# Side-chain swaps in a minibinder against a PAAR domain-containing protein

The target is a bacterial PAAR domain-containing protein, possibly a single domain of it.

Target sequence: MSHTGIFKITDLTYRLGAEGGLARALQIEATCTACGAAGVWNEQEMEHVKGGTVLSCPVCGKRQAISNARLIACPSDIRHPRS

Starting binder, 69 residues: SILENIPDIAGMSDRQKARMLSIIDEVVRKGLSEKTARRKFRALLRAVDPEFSDRFIEVMIDNILEAIQ

Co-folded model of the target and the binder:
Amino acid sequence: MSHTGIFKITDLTYRLGAEGGLARALQIEATCTACGAAGVWNEQEMEHVKGGTVLSCPVCGKRQAISNARLIACPSDIRHPRS
Amino acid sequence: SILENIPDIAGMSDRQKARMLSIIDEVVRKGLSEKTARRKFRALLRAVDPEFSDRFIEVMIDNILEAIQ
Repeated sequence: MSHTGIFKITDLTYRLGAEGGLARALQIEATCTACGAAGVWNEQEMEHVKGGTVLSCPVCGKRQAISNARLIACPSDIRHPRS
Repeated sequence: SILENIPDIAGMSDRQKARMLSIIDEVVRKGLSEKTARRKFRALLRAVDPEFSDRFIEVMIDNILEAIQ
């Protein structure tokens, strides 16, 4: 579990970068701590920005900027690299 | 707790974290204006990672200010 302030991330799929970091989030499973809603964001449902991802809860509208460094800090058992 | 609601920006040094808390203290205890707080947070976040976009920084600042309101 990785807590971002508003979202509790329970699963992350990402594209591995050339230097072994996170190039892009592909899918995030998380719970919104403001309203308790669970969600799955695919790549098209995320706001991809330089340096990170902005998630918006579809139920309550709360949003969180989550840095790539924060995403890659997720425990290894919940983060899944893809090439 | 306020700390649980403040965005955790991985990659911040201990000194940068202390600066963030100092700005928050100025807002909460000393009545620092939102305009001035945003300027200070923006300068700090640009120093954390120069690759952060303006959009990303503004959403982070929104998250911080919401957490301390």

The site lies mostly on the target's strands. V49, V54, A65 and I66 offer a nonpolar surface, and the charged residues E47, K50, R63 and R70 lie around it. Every structure and binding effect described here is computed, not measured.

In the starting model, binder helix 4 lays F56 and V59 on that surface, while its R55 and D62 form salt bridges with target E47 and R63, respectively. The binder loop carrying E51, F52 and S53 meets target K50 and G51, and helix 1 reaches target A69 and R70. This design is the first lead.

## Design 1: N5Q, F56I, D62P

With N5Q, F56I and D62P, the binder's predicted hold on the target loosens. In the current lead, binder F56 rests against target V49, G52, A65, I66 and S67, binder D62 pairs with target R63, and N5 in helix 1 only grazes target G5.

The variant cannot be placed reliably, so its contacts are unknown. Isoleucine may cover less surface than the ring, and proline removes a charge and may distort helix 4. The lead stands.

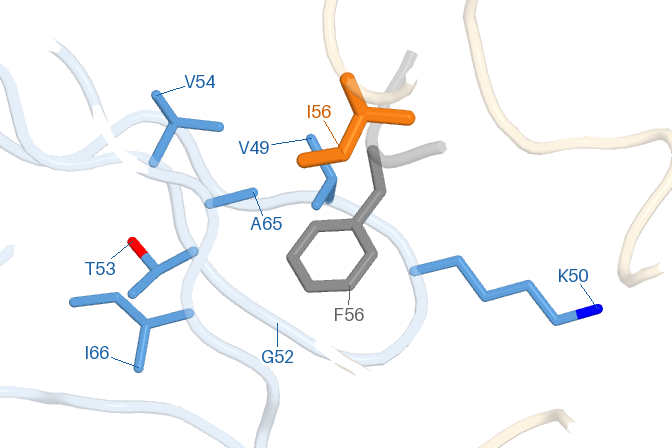
Binder F56I beside target V49, G52, A65 and I66, with the old side chain gray, the new one orange and target residues blue. Here and below, any dashes link polar atoms that lie close in one sampled model; a bond that most other predictions lack is treated as absent in the text.

## Design 2: N5H, S53Q, M60T

The binder bearing N5H, S53Q and M60T is predicted to underperform the current lead. Binder N5 and M60 only brush the target, whereas the backbone of loop residue S53 hydrogen-bonds to that of target K50.

No dependable pose emerges. Glutamine could make the same backbone bond but may favor another loop shape, and branched threonine may suit helix 4 poorly. None of the swaps is kept.

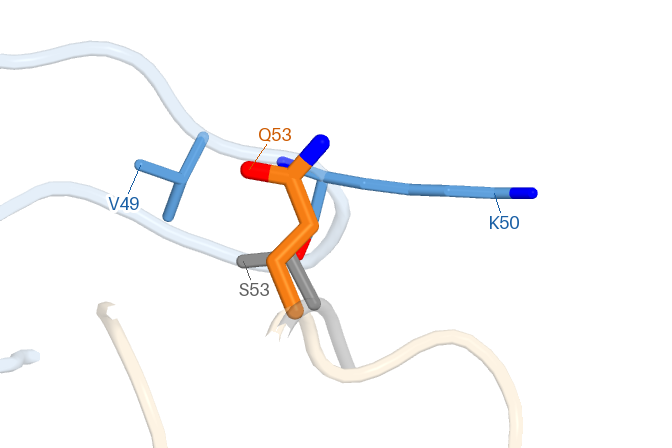
Binder S53Q near target V49 and K50.

## Design 3: A18E

For the A18E variant, modeled binding is essentially unchanged. Neither alanine nor glutamate makes a lasting target contact from this spot on helix 2, which probably explains why the added charge matters little. The lead keeps A18.

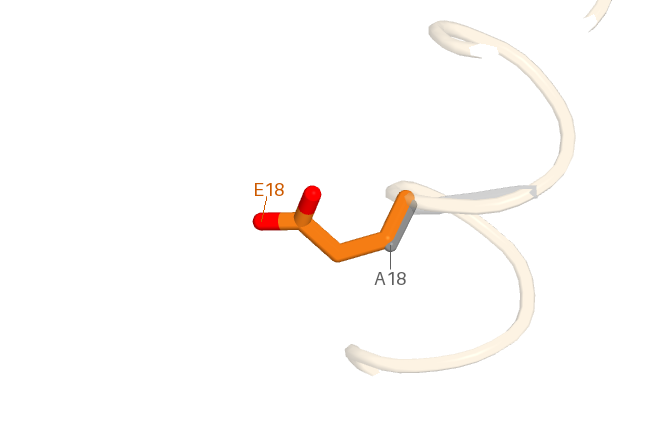
Binder A18E, with the old binder laid onto the new pose and no target residue near enough to draw.

## Design 4: I23L, A37S, M60N

With I23L, A37S and M60N, the computed hold stays about the same. Binder positions 23 and 37, in helices 2 and 3, remain off the interface, and N60 skims target A65 as methionine does.

Binder R55 gains packing against target V49. However, binder F52 leaves target G51, and binder N63 loses its packing with target Q64 and its bond to the A65 backbone. These shifts may offset one another, and the swaps are dropped.

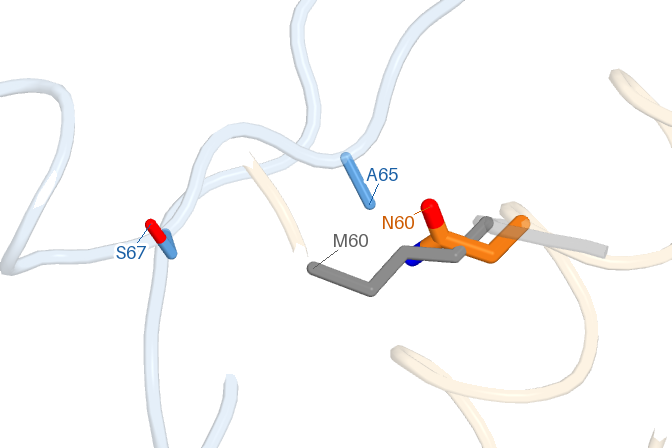
Binder M60N near target A65 and S67.

## Design 5: E51F, R55E, F56G

The binder bearing E51F, R55E and F56G falls behind the current lead in the prediction. The swaps remove the charge that pairs with target K50, put an acid where arginine pairs with target E47, and strip the ring from helix 4.

Lost attraction, new repulsion and lost packing are all plausible causes, but the modeled placement is too uncertain to check. The lead is retained.

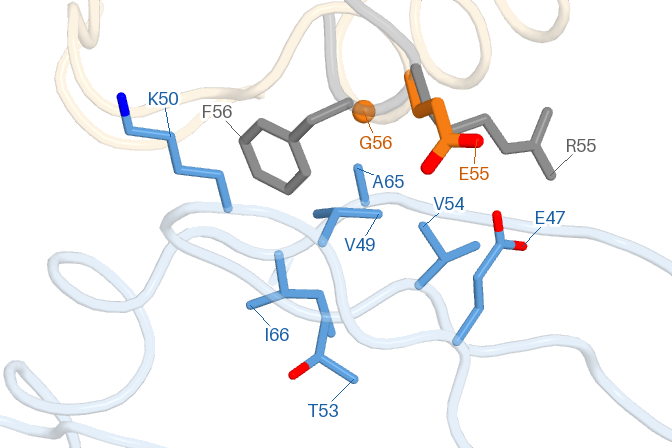
Binder F56G and R55E with target E47, V49, V54, A65 and I66.

## Design 6: I9A, A37S, M60F

For the I9A, A37S and M60F variant, predicted binding improves. In helix 1, I9 has no persistent contact, but A9 nestles against target Q64 and hydrogen-bonds through its backbone to target S67. The backbone of binder A10 also reaches S67. In helix 4, F60 turns a glancing contact with target A65 into packing, while S37 stays off the interface.

Binder S53 and R55 gain packing with target K50 and V49, respectively. In exchange, helix 1 stops packing against target A69 and R70, and binder N63 loses its bond to the target A65 backbone. A smaller residue 9 may let helix 1 approach the strand, though no swap is tested alone. All three carry forward in the new lead.

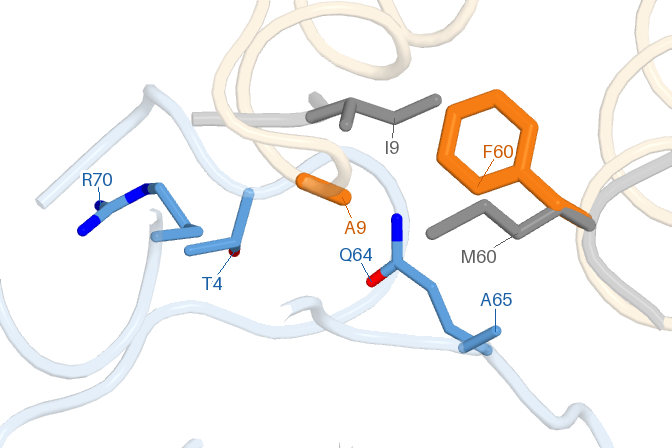
Binder I9A and M60F near target T4, Q64, A65 and R70, with the old binder laid onto the new pose.

## Design 7: A10T

With A10T, the modeled hold is about level with the current lead's. This helix 1 residue bonds to target S67 through its backbone, which threonine does too, so side-chain identity seems secondary here. Binder S53 loses its packing against target K50 at no evident cost. A10 stays.

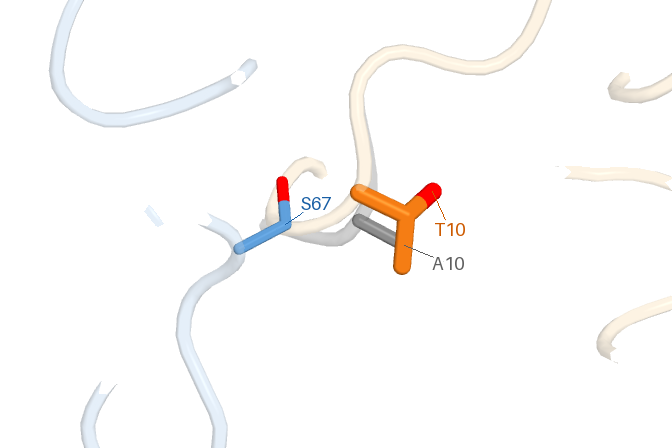
Binder A10T beside target S67.

## Design 8: A9W, S53W, N63Y

The binder bearing A9W, S53W and N63Y is predicted to fall far short of the current lead. Each original residue hydrogen-bonds to the target backbone: binder A9 at target S67, S53 at K50, and N63 at R63.

The variant has no trustworthy pose. Large rings in helix 1, the loop and helix 4 may crowd these close approaches, but their effects cannot be separated. All are discarded.

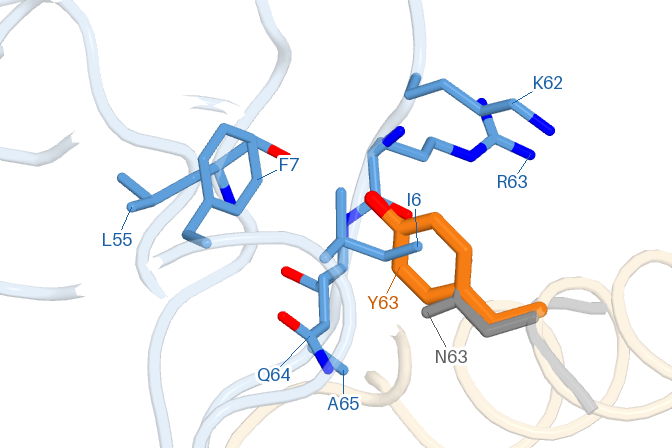
Binder N63Y near target I6, R63, Q64 and A65, with the variant laid onto the earlier pose.

## Design 9: A9Q

For the A9Q variant, binding is expected to persist about unchanged. Q9 gives up alanine's contacts with target Q64 and S67, and binder A10 also lets go of S67. Neighbors take over: binder P7 meets Q64, and binder D8 hydrogen-bonds to S67. Helix 1 apparently has more than one way to engage this strand. The lead keeps A9.

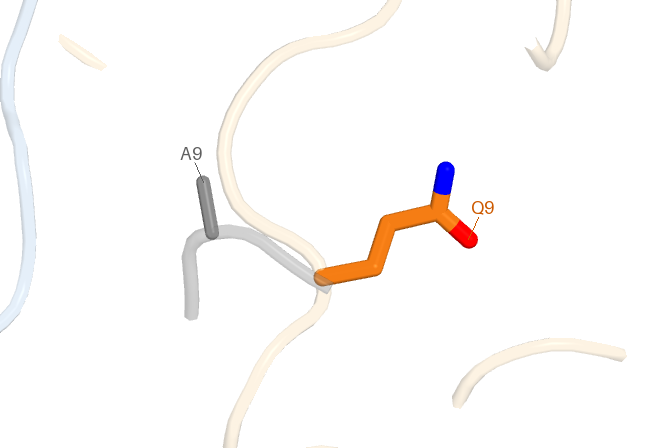
Binder A9Q, with the old binder laid onto the new pose and no target residue within drawing range.

## Design 10: E51D, F52L, E66L

With E51D, F52L and E66L, the predicted hold loosens. In the binder loop, D51 keeps the salt bridge to target K50 and adds packing, while L52 still touches target G51 but lacks phenylalanine's reach to S67. In helix 4, L66 loses glutamate's packing and salt bridge with target K62.

Binder A10 also loses its bond to S67. Reduced contact at either S67 or K62 could account for the decline, and the lead stands.

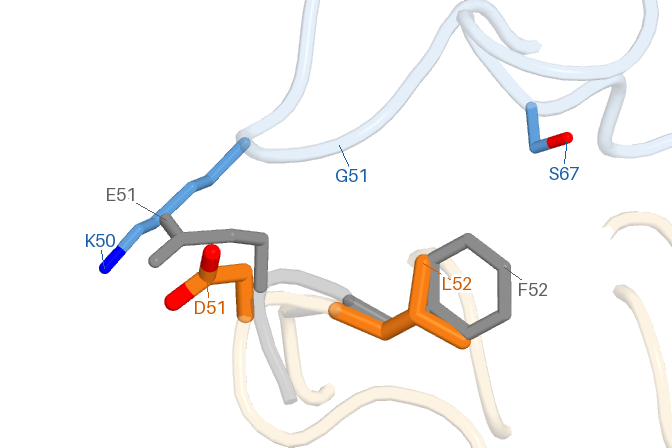
Binder F52L and E51D with target K50, G51 and S67.

## Design 11: A10T, F52L, R55N

The binder bearing A10T, F52L and R55N underperforms the current lead in the computation, and its position on the target is unresolved. A10T alone is neutral, so suspicion falls on the other swaps.

Binder R55 lies against target V49 and pairs with E47, a role that short, uncharged asparagine is unlikely to fill. F52L again accompanies a decline, without being isolated. Nothing carries forward.

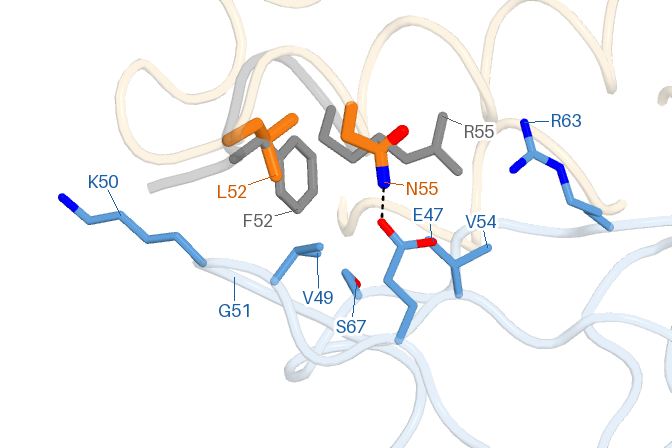
Binder R55N and F52L with target E47, V49, G51 and S67.

## Design 12: A9Y, F56I, N63L

For the A9Y, F56I and N63L variant, predicted binding deteriorates sharply. No reliable complex is available to inspect. Tyrosine may be too bulky where helix 1 meets target S67, isoleucine may underfill the space around target V49 and A65, and leucine's side chain cannot replace asparagine's hydrogen bond to the target R63 backbone. The lead is unchanged.

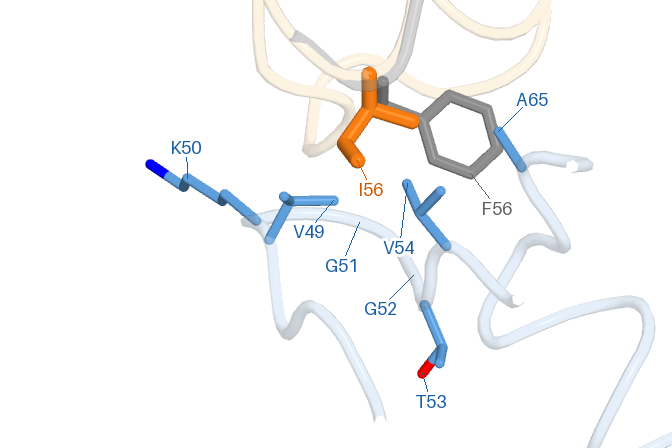
Binder F56I near target V49, G52, V54 and A65, with the variant laid onto the earlier pose.

## Design 13: D8Q, R55W, F56Y

With D8Q, R55W and F56Y, the computed hold loosens greatly. Binder D8 only grazes target R70 in the current lead, so the helix 4 swaps are the likelier causes. Tryptophan cannot form the salt bridge with target E47, and tyrosine brings a hydroxyl to a largely nonpolar patch. The pose is too doubtful to confirm either idea, and the swaps are dropped.

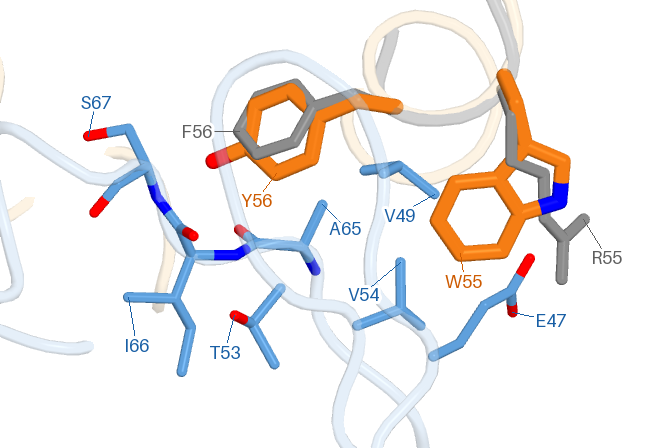
Binder F56Y and R55W near target E47, V49, A65 and S67, with the variant laid onto the earlier pose.

## Design 14: A10L, E51Y, S53L

The binder bearing A10L, E51Y and S53L is predicted to trail the current lead by a wide margin. In the lead, binder A10 bonds to target S67, while binder E51 and S53 engage target K50 by its charge and its backbone.

The variant settles into no clear pose. Removing the acid while enlarging its neighbor may undo the fit around K50, though leucine at position 10 could contribute. The lead stays.

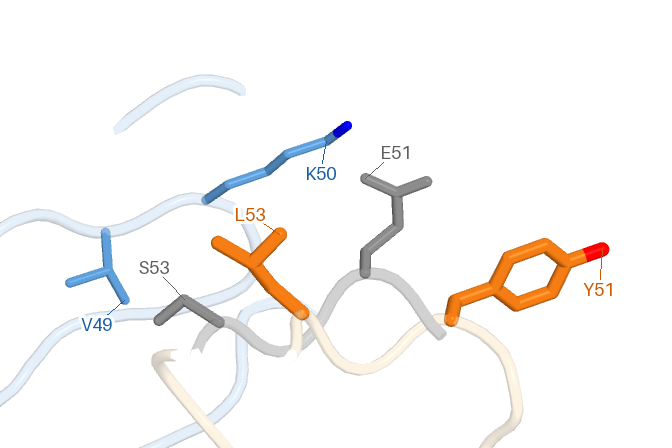
Binder S53L and E51Y beside target V49 and K50.

## Design 15: E51D

For the E51D variant, modeled binding improves. Glutamate forms a salt bridge with target K50, whereas aspartate is seen packing against it in this comparison. The shorter acid may seat the loop more snugly while keeping a complementary charge, although the contacts do not fully explain the gain.

This result also suggests that the decline in design 10 comes from F52L, E66L or both. D51 joins the lead.

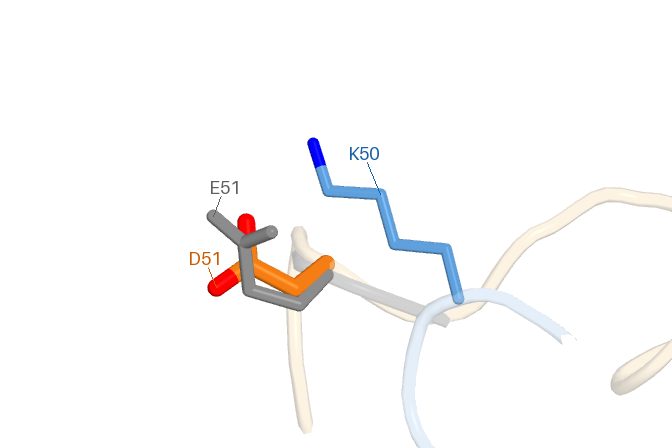
Binder E51D beside target K50.

## Design 16: P7V, A43S, E66D

With P7V, A43S and E66D, the predicted hold tightens greatly. Binder positions 7 and 43, in helices 1 and 3, make no stable target contact before or after, and D66 loses the salt bridge to target K62. Binder G11 gains a backbone hydrogen bond to target S67, while binder A9 and F60 lose packing with target T4 and A65, respectively.

Replacing proline may let the end of helix 1 settle against S67, but these contacts do not account for so large a gain. All three swaps enter the lead, with none singled out.

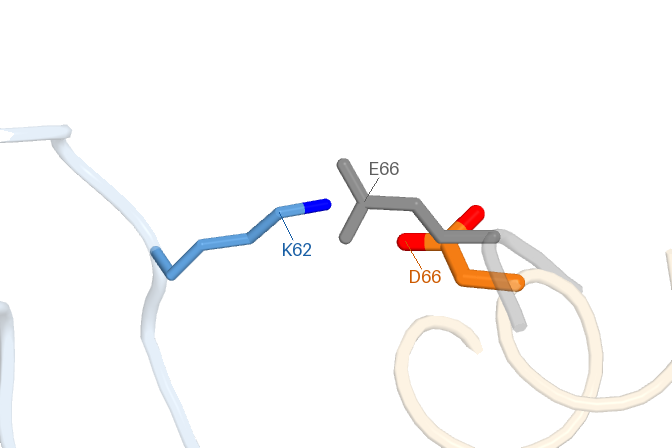
Binder E66D near target K62.

## Design 17: F56Y

The binder bearing F56Y is predicted to perform far worse than the current lead. Tyrosine retains the packing against target V49, G52, A65, I66 and S67, and even adds a hydrogen bond to the S67 backbone, so the contacts alone do not explain the loss.

Burying the hydroxyl may cost more in lost hydration or crowding than the new bond repays. This single swap shows how selective position 56 is, and the lead keeps phenylalanine.

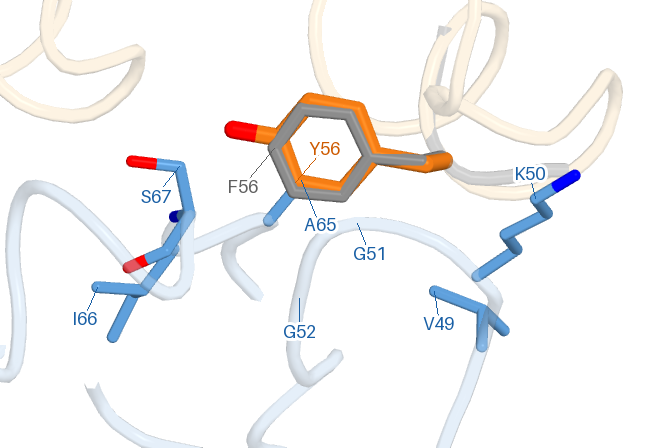
Binder F56Y with target V49, G52, A65, I66 and S67.

## Combined swaps: P7V, I9A, A37S, A43S, E51D, M60F, E66D

Design 16 is the best overall. Its interface is modeled with confidence, and its predicted binding is far better than that of the starting design.

Final sequence: SILENIVDAAGMSDRQKARMLSIIDEVVRKGLSEKTSRRKFRSLLRAVDPDFSDRFIEVFIDNILDAIQ

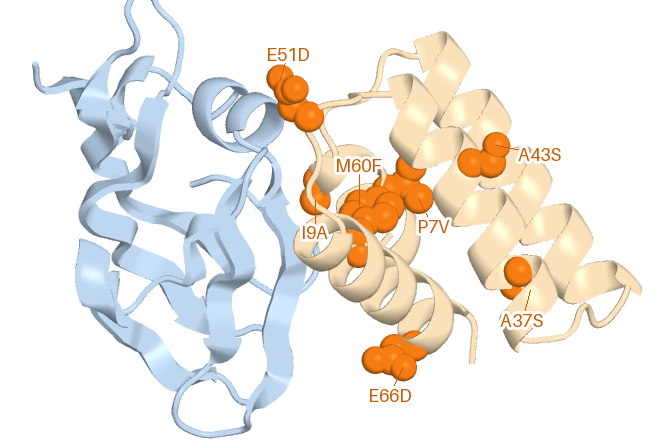
The whole final complex, with the target pale blue, the binder pale orange and side chains that differ from the start as orange spheres.

The predictions favor a helix laid across the target's strands, with phenylalanine at binder position 56 over target V49, G52 and A65 to S67. Beside it, binder V59, which is never varied, covers target V54 and R63 to A65. Polar partners flank this core: binder R55 for target E47, D62 for target R63, and N63 for the backbone of target R63 and A65. Support for those three comes only from combined swaps.

In the binder loop, the models favor a short acid at 51, which both packs and forms a salt bridge with target K50 in the final complex. They also retain F52 against target G51 and S67, and a small serine at 53 bonded to the K50 backbone. Binder residues 9 to 11 address target S67 through their backbone. They are small in the best design, although Q9 and T10 are each tolerated in an earlier lead.

The clearest swap to avoid is F56Y, despite its extra hydrogen bond. Predicted binding also suffers in combinations that shrink binder F56, remove the charges at 51 or 55, put proline in helix 4, or load positions 9, 53 and 63 with bulky hydrophobic side chains.